# Designing a minibinder against a bacterial mRNA interferase

A phenylalanine ends the chain of this bacterial mRNA interferase, offering an aromatic ring at one edge of the binding site. Beside it lie hydrophobic helix residues, and farther along are strands and loops bearing arginines and accessible backbone groups.

Target sequence: MKEQFDIWLVNLNPARGTEPGKIRPSVIIQTNLLNQVGHPSTLICPITSQISEDENILRVKVDQKETGLDQDSEILVDQIRALDNRRFLEKLGKISKEKALELQEKLKALMDF

Starting binder, 63 residues: MSPRVRRVEQIFLNGQEEGGYTEEEIRDTAAHFEELFRAKGTPEELREFREMLEEVIERLRAS

In silico complex, binder last:
């Protein structure tokens, strides 16, 4: 079952015709209330291995050792989107409690709620 | 437009490494934001959000 703050490999499929979808890790930010009832789409933030040089309120850094990702990466907080559940391919791991709290704070700041 | 609605508009319009949002992604994502505005926002914010969403979808279709 998909749970909040899990990292999944997802198919960011395709604005681009017949090309294969872009397969990337993403962190689930959707509340477990929705995950438990099988909502047909799941809210995520994508993860990139292209690390920014500057401190950025729209990015959360995650370590390879902490997450099981292939390399150190960043969560793209402002690229939040809901994906059809069929796009979720494989669970890779989970972000730490510390990074989950940082992510939640940045989401609140982004949304100004 | 209310600042919170404008912030969501900027999320949908923000460029991305691999391209923009698809219409399906915007509609599915907007359902989550609509519930947030319904639960914690004002009636004016909810109305503005719905109007903003229609404009964003129209821009996407025209591009």
């Amino acid at each position: 079952m998909k749970e909040q703050f899990d990292i999944w490999l997802v198919n960011l499929n395709p604005a681009r015709g017949t090309e294969p979808g872009k397969i990337r890790p993403s962190v689930i930010i959707q509340t477990n209330l929705l995950n438990q009832v099988g909502h047909p789409s799941t809210l995520i933030c994508p993860i990139t291995s292209q690390i920014s040089e500057d401190e950025n309120i729209l990015r959360v850094k995650v370590d390879q050792k902490e997450t099981g990702l292939d390399q150190d990466s960043e969560i793209l907080v402002d690229q939040i989107r809901a994906l059809d559940n069929r796009r979720f391919l494989e669970k890779l791991g989970k972000i730490s409690k510390e990074k989950a709290l940082e992510l939640q704070e940045k989401l609140k700041a982004l949304m100004d709620f | 437009m209310s600042p919170r609605v404008r912030r969501v508009e900027q999320i949908f319009l923000n460029g991305q490494e691999e391209g923009g949002y698809t219409e399906e992604e915007i509609r599915d994502t907007a359902a989550h934001f609509e519930e947030l505005f319904r639960a914690k926002g004002t009636p004016e914010e909810l109305r503005e959000f719905r109007e903003m969403l229609e404009e964003v979808i129209e821009r996407l279709r025209a591009s």

The binder meets this surface with its first two helices and the loop between them. Every structure and outcome here is computed, and no affinity has been measured. Each mutant is built on the working design, the best so far, and replaces it only if predicted to bind more strongly.

## F33M

Binder Phe33, in helix 2, packs against target Met111. Methionine here is predicted to weaken binding greatly, and the complex cannot be modelled reliably. A flexible chain may fill this hydrophobic space less well than a broad, rigid ring.

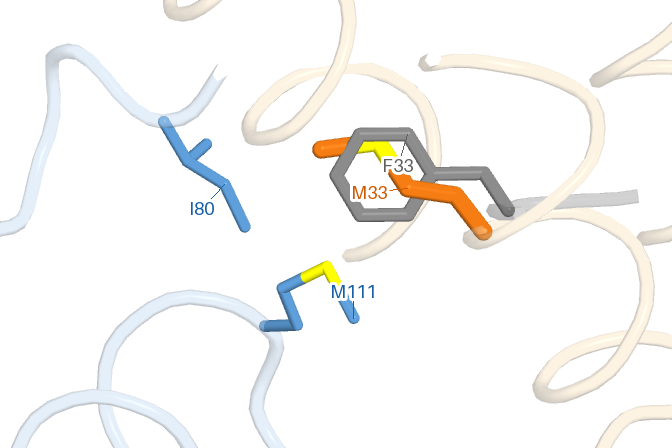
F33M near target Ile80 and Met111, with the old side chain gray, the new one orange and target residues blue. The close-ups each come from a single predicted structure, whose polar contacts are dashed; only those that persist from model to model count as bonds in the text.

## H32Q

Binder His32, in helix 2, hydrogen-bonds to target Gln30 and rests on Leu43. The substitution is predicted to weaken binding. No dependable pose emerges, but glutamine can also hydrogen-bond, so the flat ring may be what is missed.

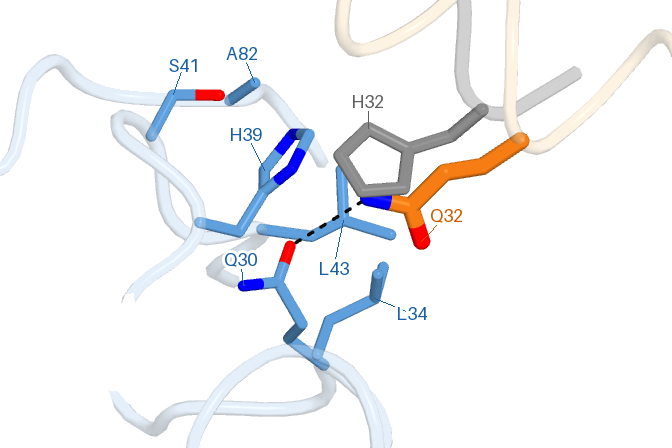
H32Q with target Gln30, Ser41 and Leu43.

## G15N

Binder Gly15, in helix 1, only grazes target Gln79. Asparagine is predicted to strengthen binding and joins the working design. It packs against target Gln79 and Arg81 and hydrogen-bonds to the Ile80 backbone, apparently using space that glycine left empty. Binder Tyr21 gives up its backbone bonds to the same stretch, while binder Glu25 and Asp28 gain hydrogen bonds.

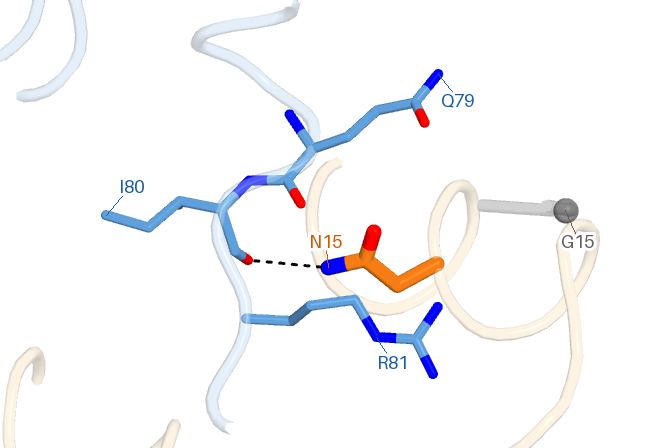
G15N by target Gln79, Ile80 and Arg81, with the old binder superimposed on the new pose.

## E25Q/K40R

In binder helix 2, Glu25 forms a salt bridge with target Arg87, touches Leu83 and hydrogen-bonds to the Asp84 backbone, while Lys40 lies against target Phe113. Together the substitutions are predicted to weaken binding. Arg40 retains its contact, but Gln25 bonds to the target Leu12 backbone instead, and binder Asn15 loses its Ile80 bond. The missing negative charge is a plausible cause, though it is not tested alone.

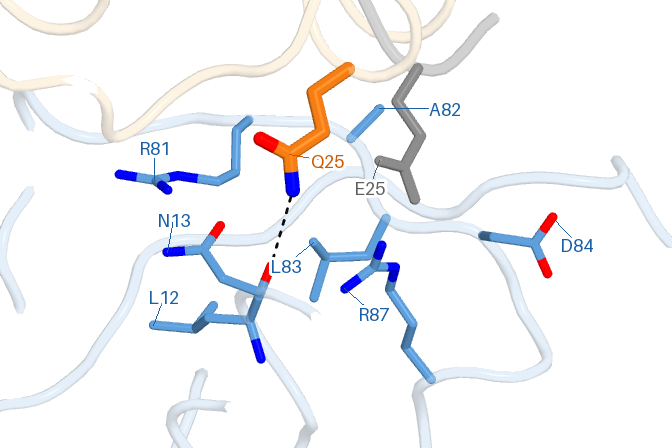
E25Q with target Leu12, Asp84 and Arg87.

## Y21I

Tyr21, in the binder loop, now packs against target Arg81. Predicted binding strengthens with isoleucine, which is carried forward. Ile21 keeps that contact, binder Thr29 also settles against Arg81, and binder Glu24 no longer sits close to the like-charged target Asp84. A smaller side chain may let this region seat better.

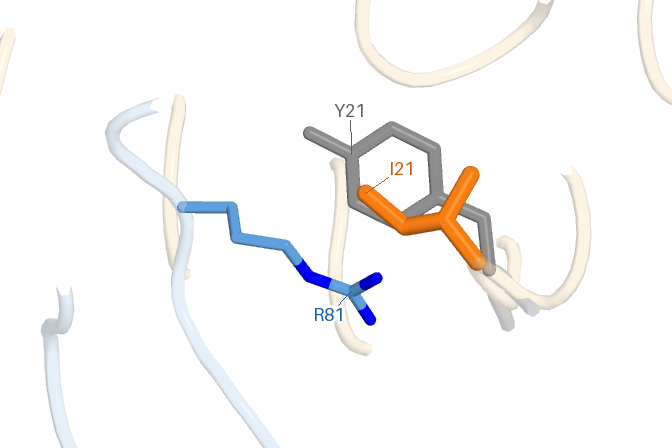
Y21I beside target Arg81.

## F33L/F37L

In helix 2, binder Phe33 contacts target Met111, while Phe37 began against target Phe113. This mutant is predicted to weaken binding. Leu33 still reaches Met111, but Leu37 merely brushes that residue and misses Phe113, which binder Lys40 also leaves. The smaller side chains probably underfill the hydrophobic patch.

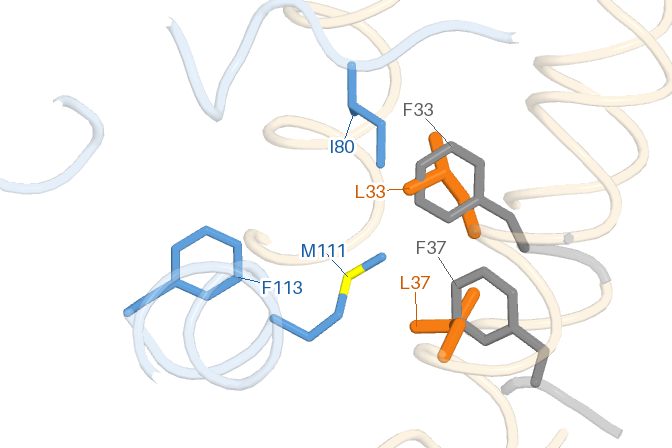
F33L/F37L with target Ile80, Met111 and Phe113.

## Q16L/E35A

Neither binder Gln16 in helix 1 nor Glu35 in helix 2 touches the target consistently. The pair is predicted to strengthen binding, and both enter the working design. The new residues also lack steady contacts, although binder Asn14 gains a hydrogen bond to the target Asp78 backbone. Leucine and alanine favor helices, so the effect may be indirect.

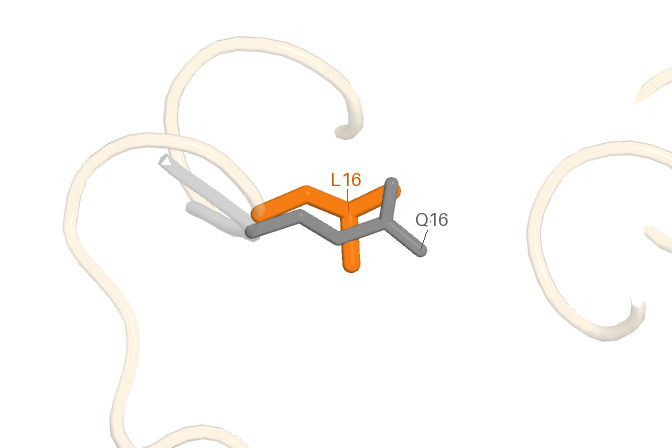
Q16L, with no target residue near enough to draw.

## E18R/K40R

Binder Glu18, in helix 1, rests against target Gln79, and binder Lys40 against Phe113. With arginine at both positions, predicted binding weakens. Both contacts persist and Arg18 adds a hydrogen bond to Gln79, but it also approaches target Arg24. Repulsion between the positive charges could outweigh that bond.

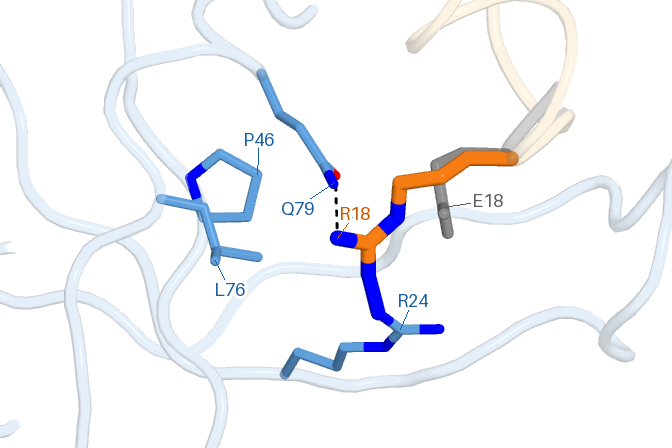
E18R near target Arg24 and Gln79.

## E25L

Binder Glu25 now forms salt bridges with target Arg81 and Arg87, packs on Ala82 and Leu83, and bonds to the Asp84 backbone. Leucine is predicted to weaken binding sharply. Only its Leu83 contact remains, and binder Asn14, Gly20 and Ile21 lose contacts too. A hydrocarbon cannot pair with the arginines, which likely loosens the whole region.

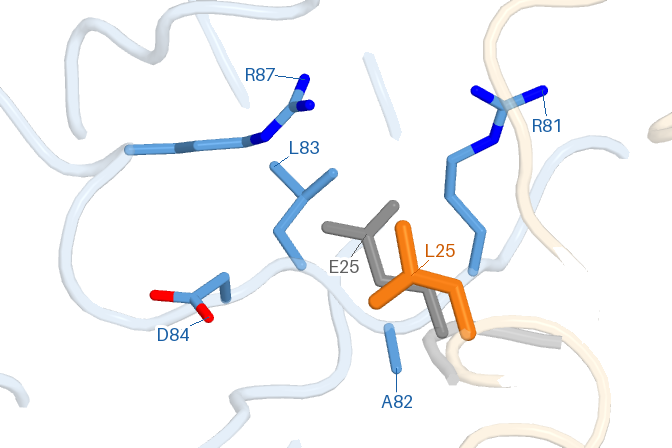
E25L among target Arg81, Leu83, Asp84 and Arg87.

## E18K

Binder Glu18, lying against target Gln79, becomes lysine. The change is predicted to weaken binding. Lys18 only skims target Asn13 and Gln79, and binder Asn14 loses its Asp78 bond. As with arginine, positive charge seems poorly suited to this spot near target Lys22 and Arg24.

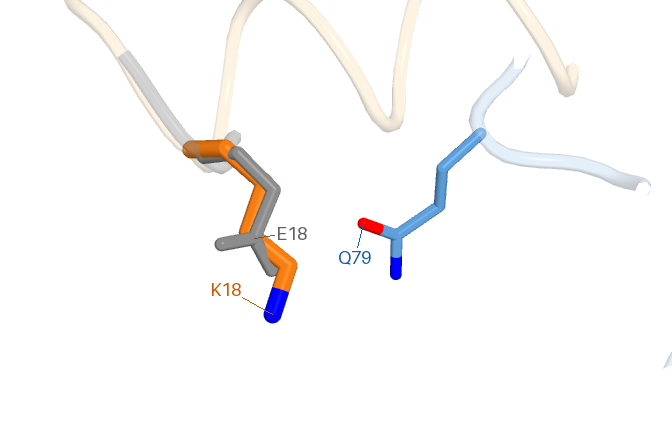
E18K beside target Gln79.

## F33Y/L36R

In helix 2, binder Phe33 and Leu36 both touch target Met111, and Leu36 also reaches Phe113. Predicted binding weakens severely, leaving no trustworthy pose. Burying a hydroxyl or a charge in this nonpolar patch could be costly, and either might be responsible.

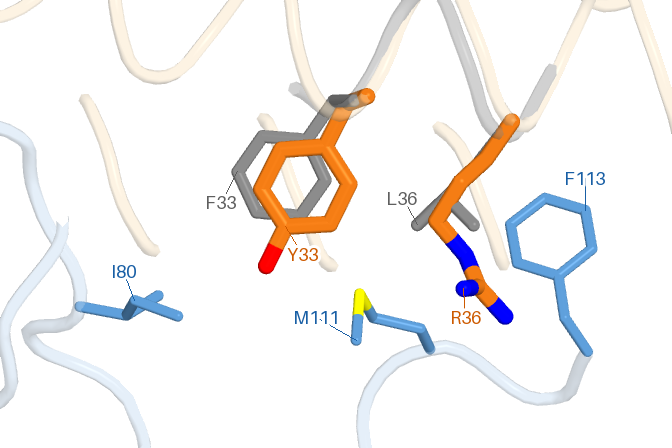
F33Y/L36R overlaid on the earlier pose, with target Ile80, Met111 and Phe113.

## E17A/K40Y

Binder Glu17, in helix 1, has no lasting target contact, while Lys40 leans on target Phe113. Predicted binding is essentially unchanged, so the working design stays. Ala17 makes no steady contact either, and Tyr40 takes over the packing against Phe113, suggesting that a ring is tolerated there.

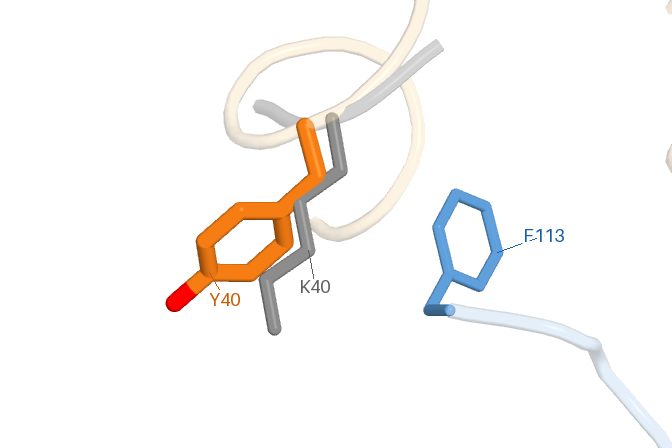
K40Y against target Phe113.

## E25Y/K40S

Binder Glu25 pairs with target Arg81 and Arg87, and binder Lys40 contacts Phe113. The substitutions are predicted to weaken binding greatly, and the binder cannot be placed with confidence. Tyrosine trades the charge for bulk, while serine may be too short to reach Phe113; their effects cannot be separated.

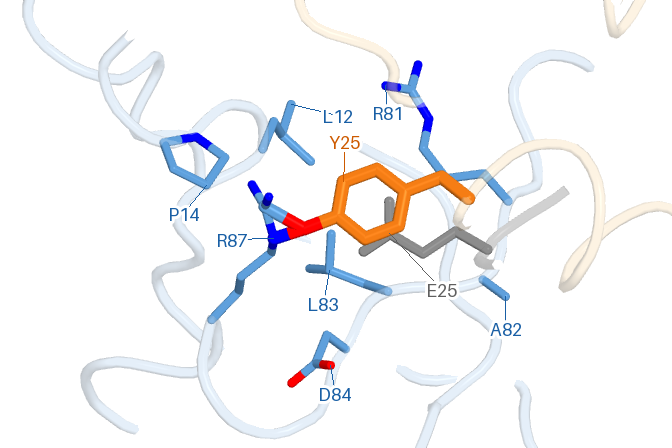
E25Y with target Arg81, Asp84 and Arg87.

## E25V/K40R

The same binder residues, Glu25 by the target arginines and Lys40 by Phe113, become valine and arginine. A large weakening of binding is predicted. Val25 only packs against Arg81, and new hydrogen bonds, including one from Arg40 to the Phe113 backbone, do not compensate. The contacts lost elsewhere match those lost with E25L, pointing toward the missing glutamate.

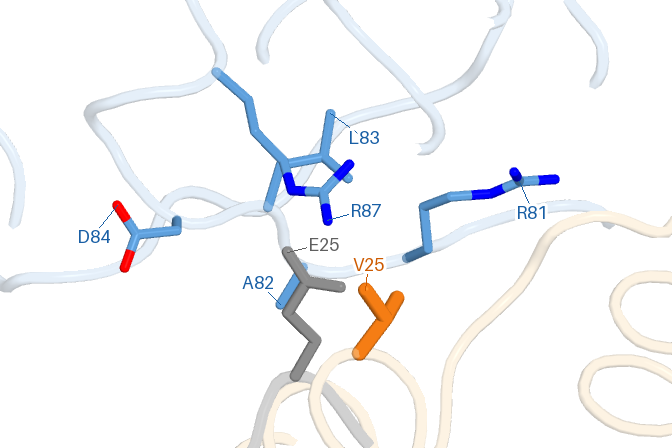
E25V with target Arg81, Leu83 and Arg87.

## R7T/L36K

Binder Arg7, in helix 1, forms a salt bridge with target Asp112, while binder Leu36 covers Met111 and Phe113. This pair is predicted to weaken binding substantially, with no reliable model of the complex. Threonine cannot make the salt bridge, and lysine brings charge to a hydrophobic surface. Either could matter.

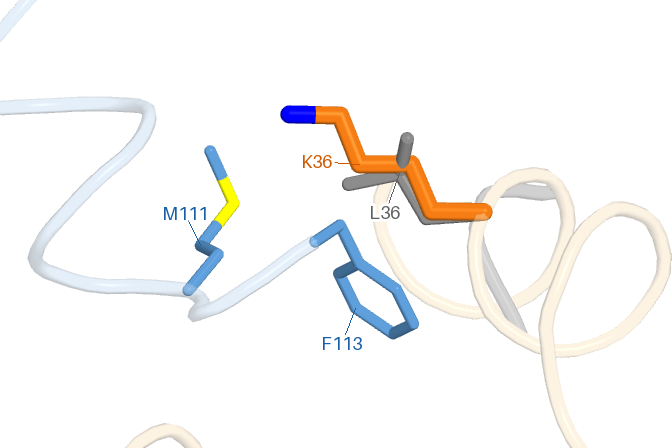
L36K overlaid on the earlier pose, with target Met111 and Phe113.

## G19W/T29W

Gly19, in the binder loop, lightly touches target Leu12 and Arg81. Binder Thr29, in helix 2, packs against Arg81 and hydrogen-bonds to the Ala82 backbone. With tryptophan at both, predicted binding is far weaker and the pose uncertain. The rings may crowd the target, or the loop may need glycine's flexibility.

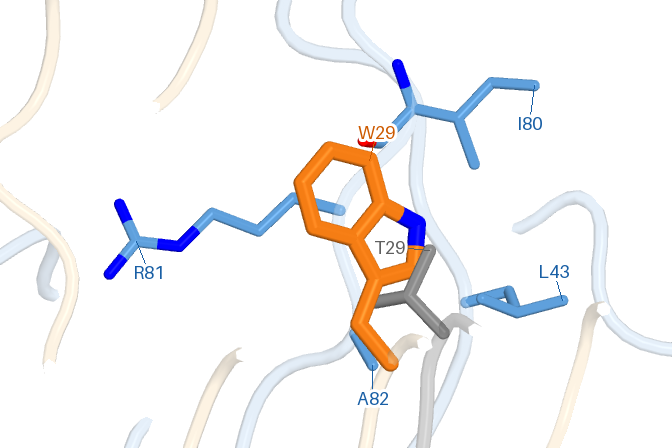
T29W with target Leu43, Ile80, Arg81 and Ala82.

## I21D/T29Y

Binder Ile21 and Thr29 both pack against target Arg81, with Thr29 also bonded to Ala82. The mutant is predicted to weaken binding drastically and yields no credible pose. Although aspartate might attract arginine, it sacrifices hydrophobic packing, and tyrosine may be too large for threonine's place.

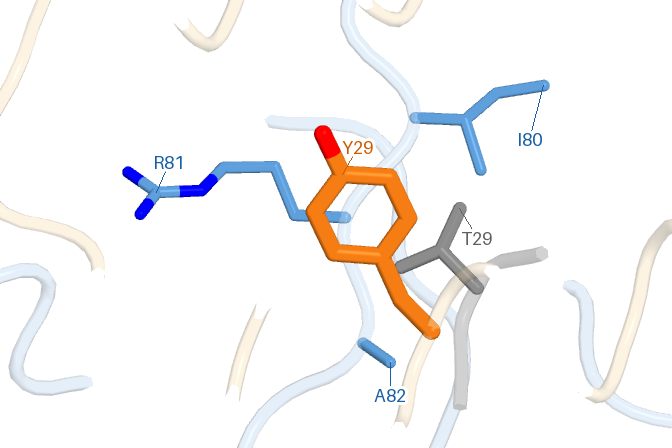
T29Y beside target Ile80, Arg81 and Ala82.

## I11V/K40F

Binder Ile11, in helix 1, sits against target Ile80 and Leu110, and binder Lys40 against Phe113. These substitutions are predicted to strengthen binding, and both are kept. Val11 preserves its packing and adds target Asp78, while Phe40 meets Phe113. A closer fit or contact between the rings could contribute, though the tyrosine mutant showed no gain from a similar ring.

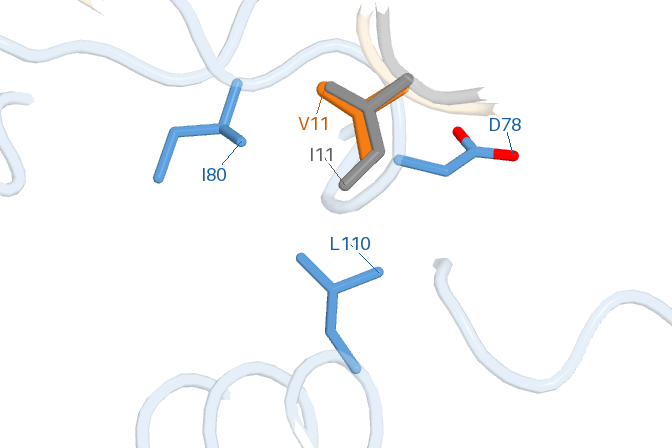
I11V with target Asp78, Ile80 and Leu110.

## L36V

Binder Leu36 spans target Met111 and Phe113. Valine leaves predicted binding about the same and is not adopted. Val36 keeps only Met111, while binder Arg7 gains packing against target Leu110. With Phe40 beside Phe113, a shorter nonpolar residue may suffice.

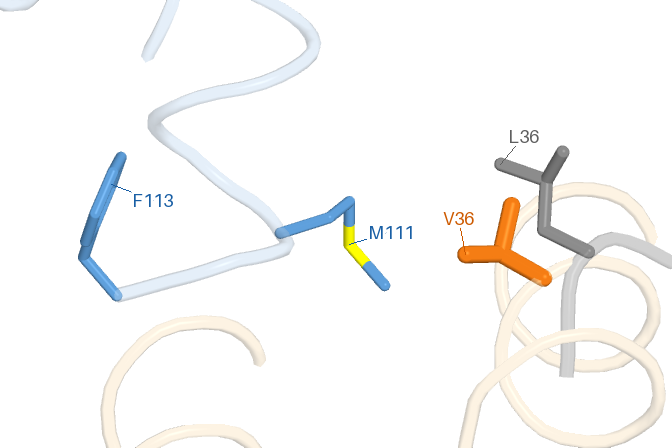
L36V near target Met111 and Phe113.

## The final design

The best design carries I11V/G15N/Q16L/Y21I/E35A/K40F. Its interface is modelled with confidence, and it is predicted to bind much more strongly than the starting binder.

Final sequence: MSPRVRRVEQVFLNNLEEGGITEEEIRDTAAHFEALFRAFGTPEELREFREMLEEVIERLRAS

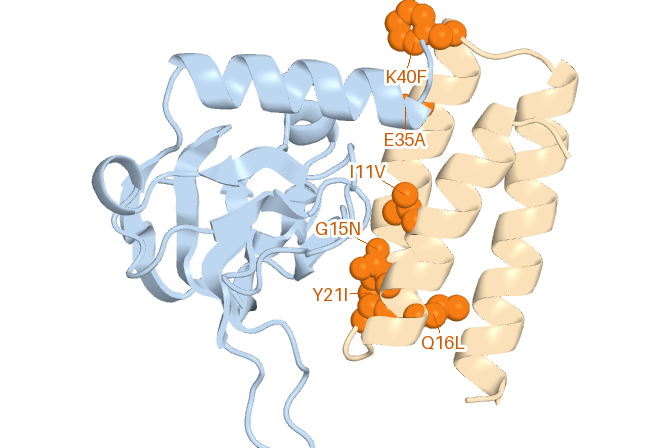
The final complex, with the target pale blue, the binder pale orange and substituted side chains as orange spheres.

## What this target wants from a binder

Around target Arg81 and Arg87, the predictions favor glutamate at binder position 25, where every replacement tried is uncharged and accompanies weaker predicted binding. They also favor Asn15, which bonds to the target Ile80 backbone, and the compact Ile21 against Arg81. Thr29 fits alongside, and large rings there look risky, though they appear only in paired substitutions.

At target Met111 and Phe113, the predictions favor nonpolar cover: phenylalanine at binder position 33 and leucine or valine at 36, without added charge. Position 40 accommodates an aromatic ring. Nearby, a branched hydrophobic residue at 11 suits target Ile80 and Leu110, and binder Arg7 complements Asp112.

At the margins, the predictions favor keeping binder His32 against target Leu43 and avoiding positive charge at binder position 18, near target Lys22 and Arg24.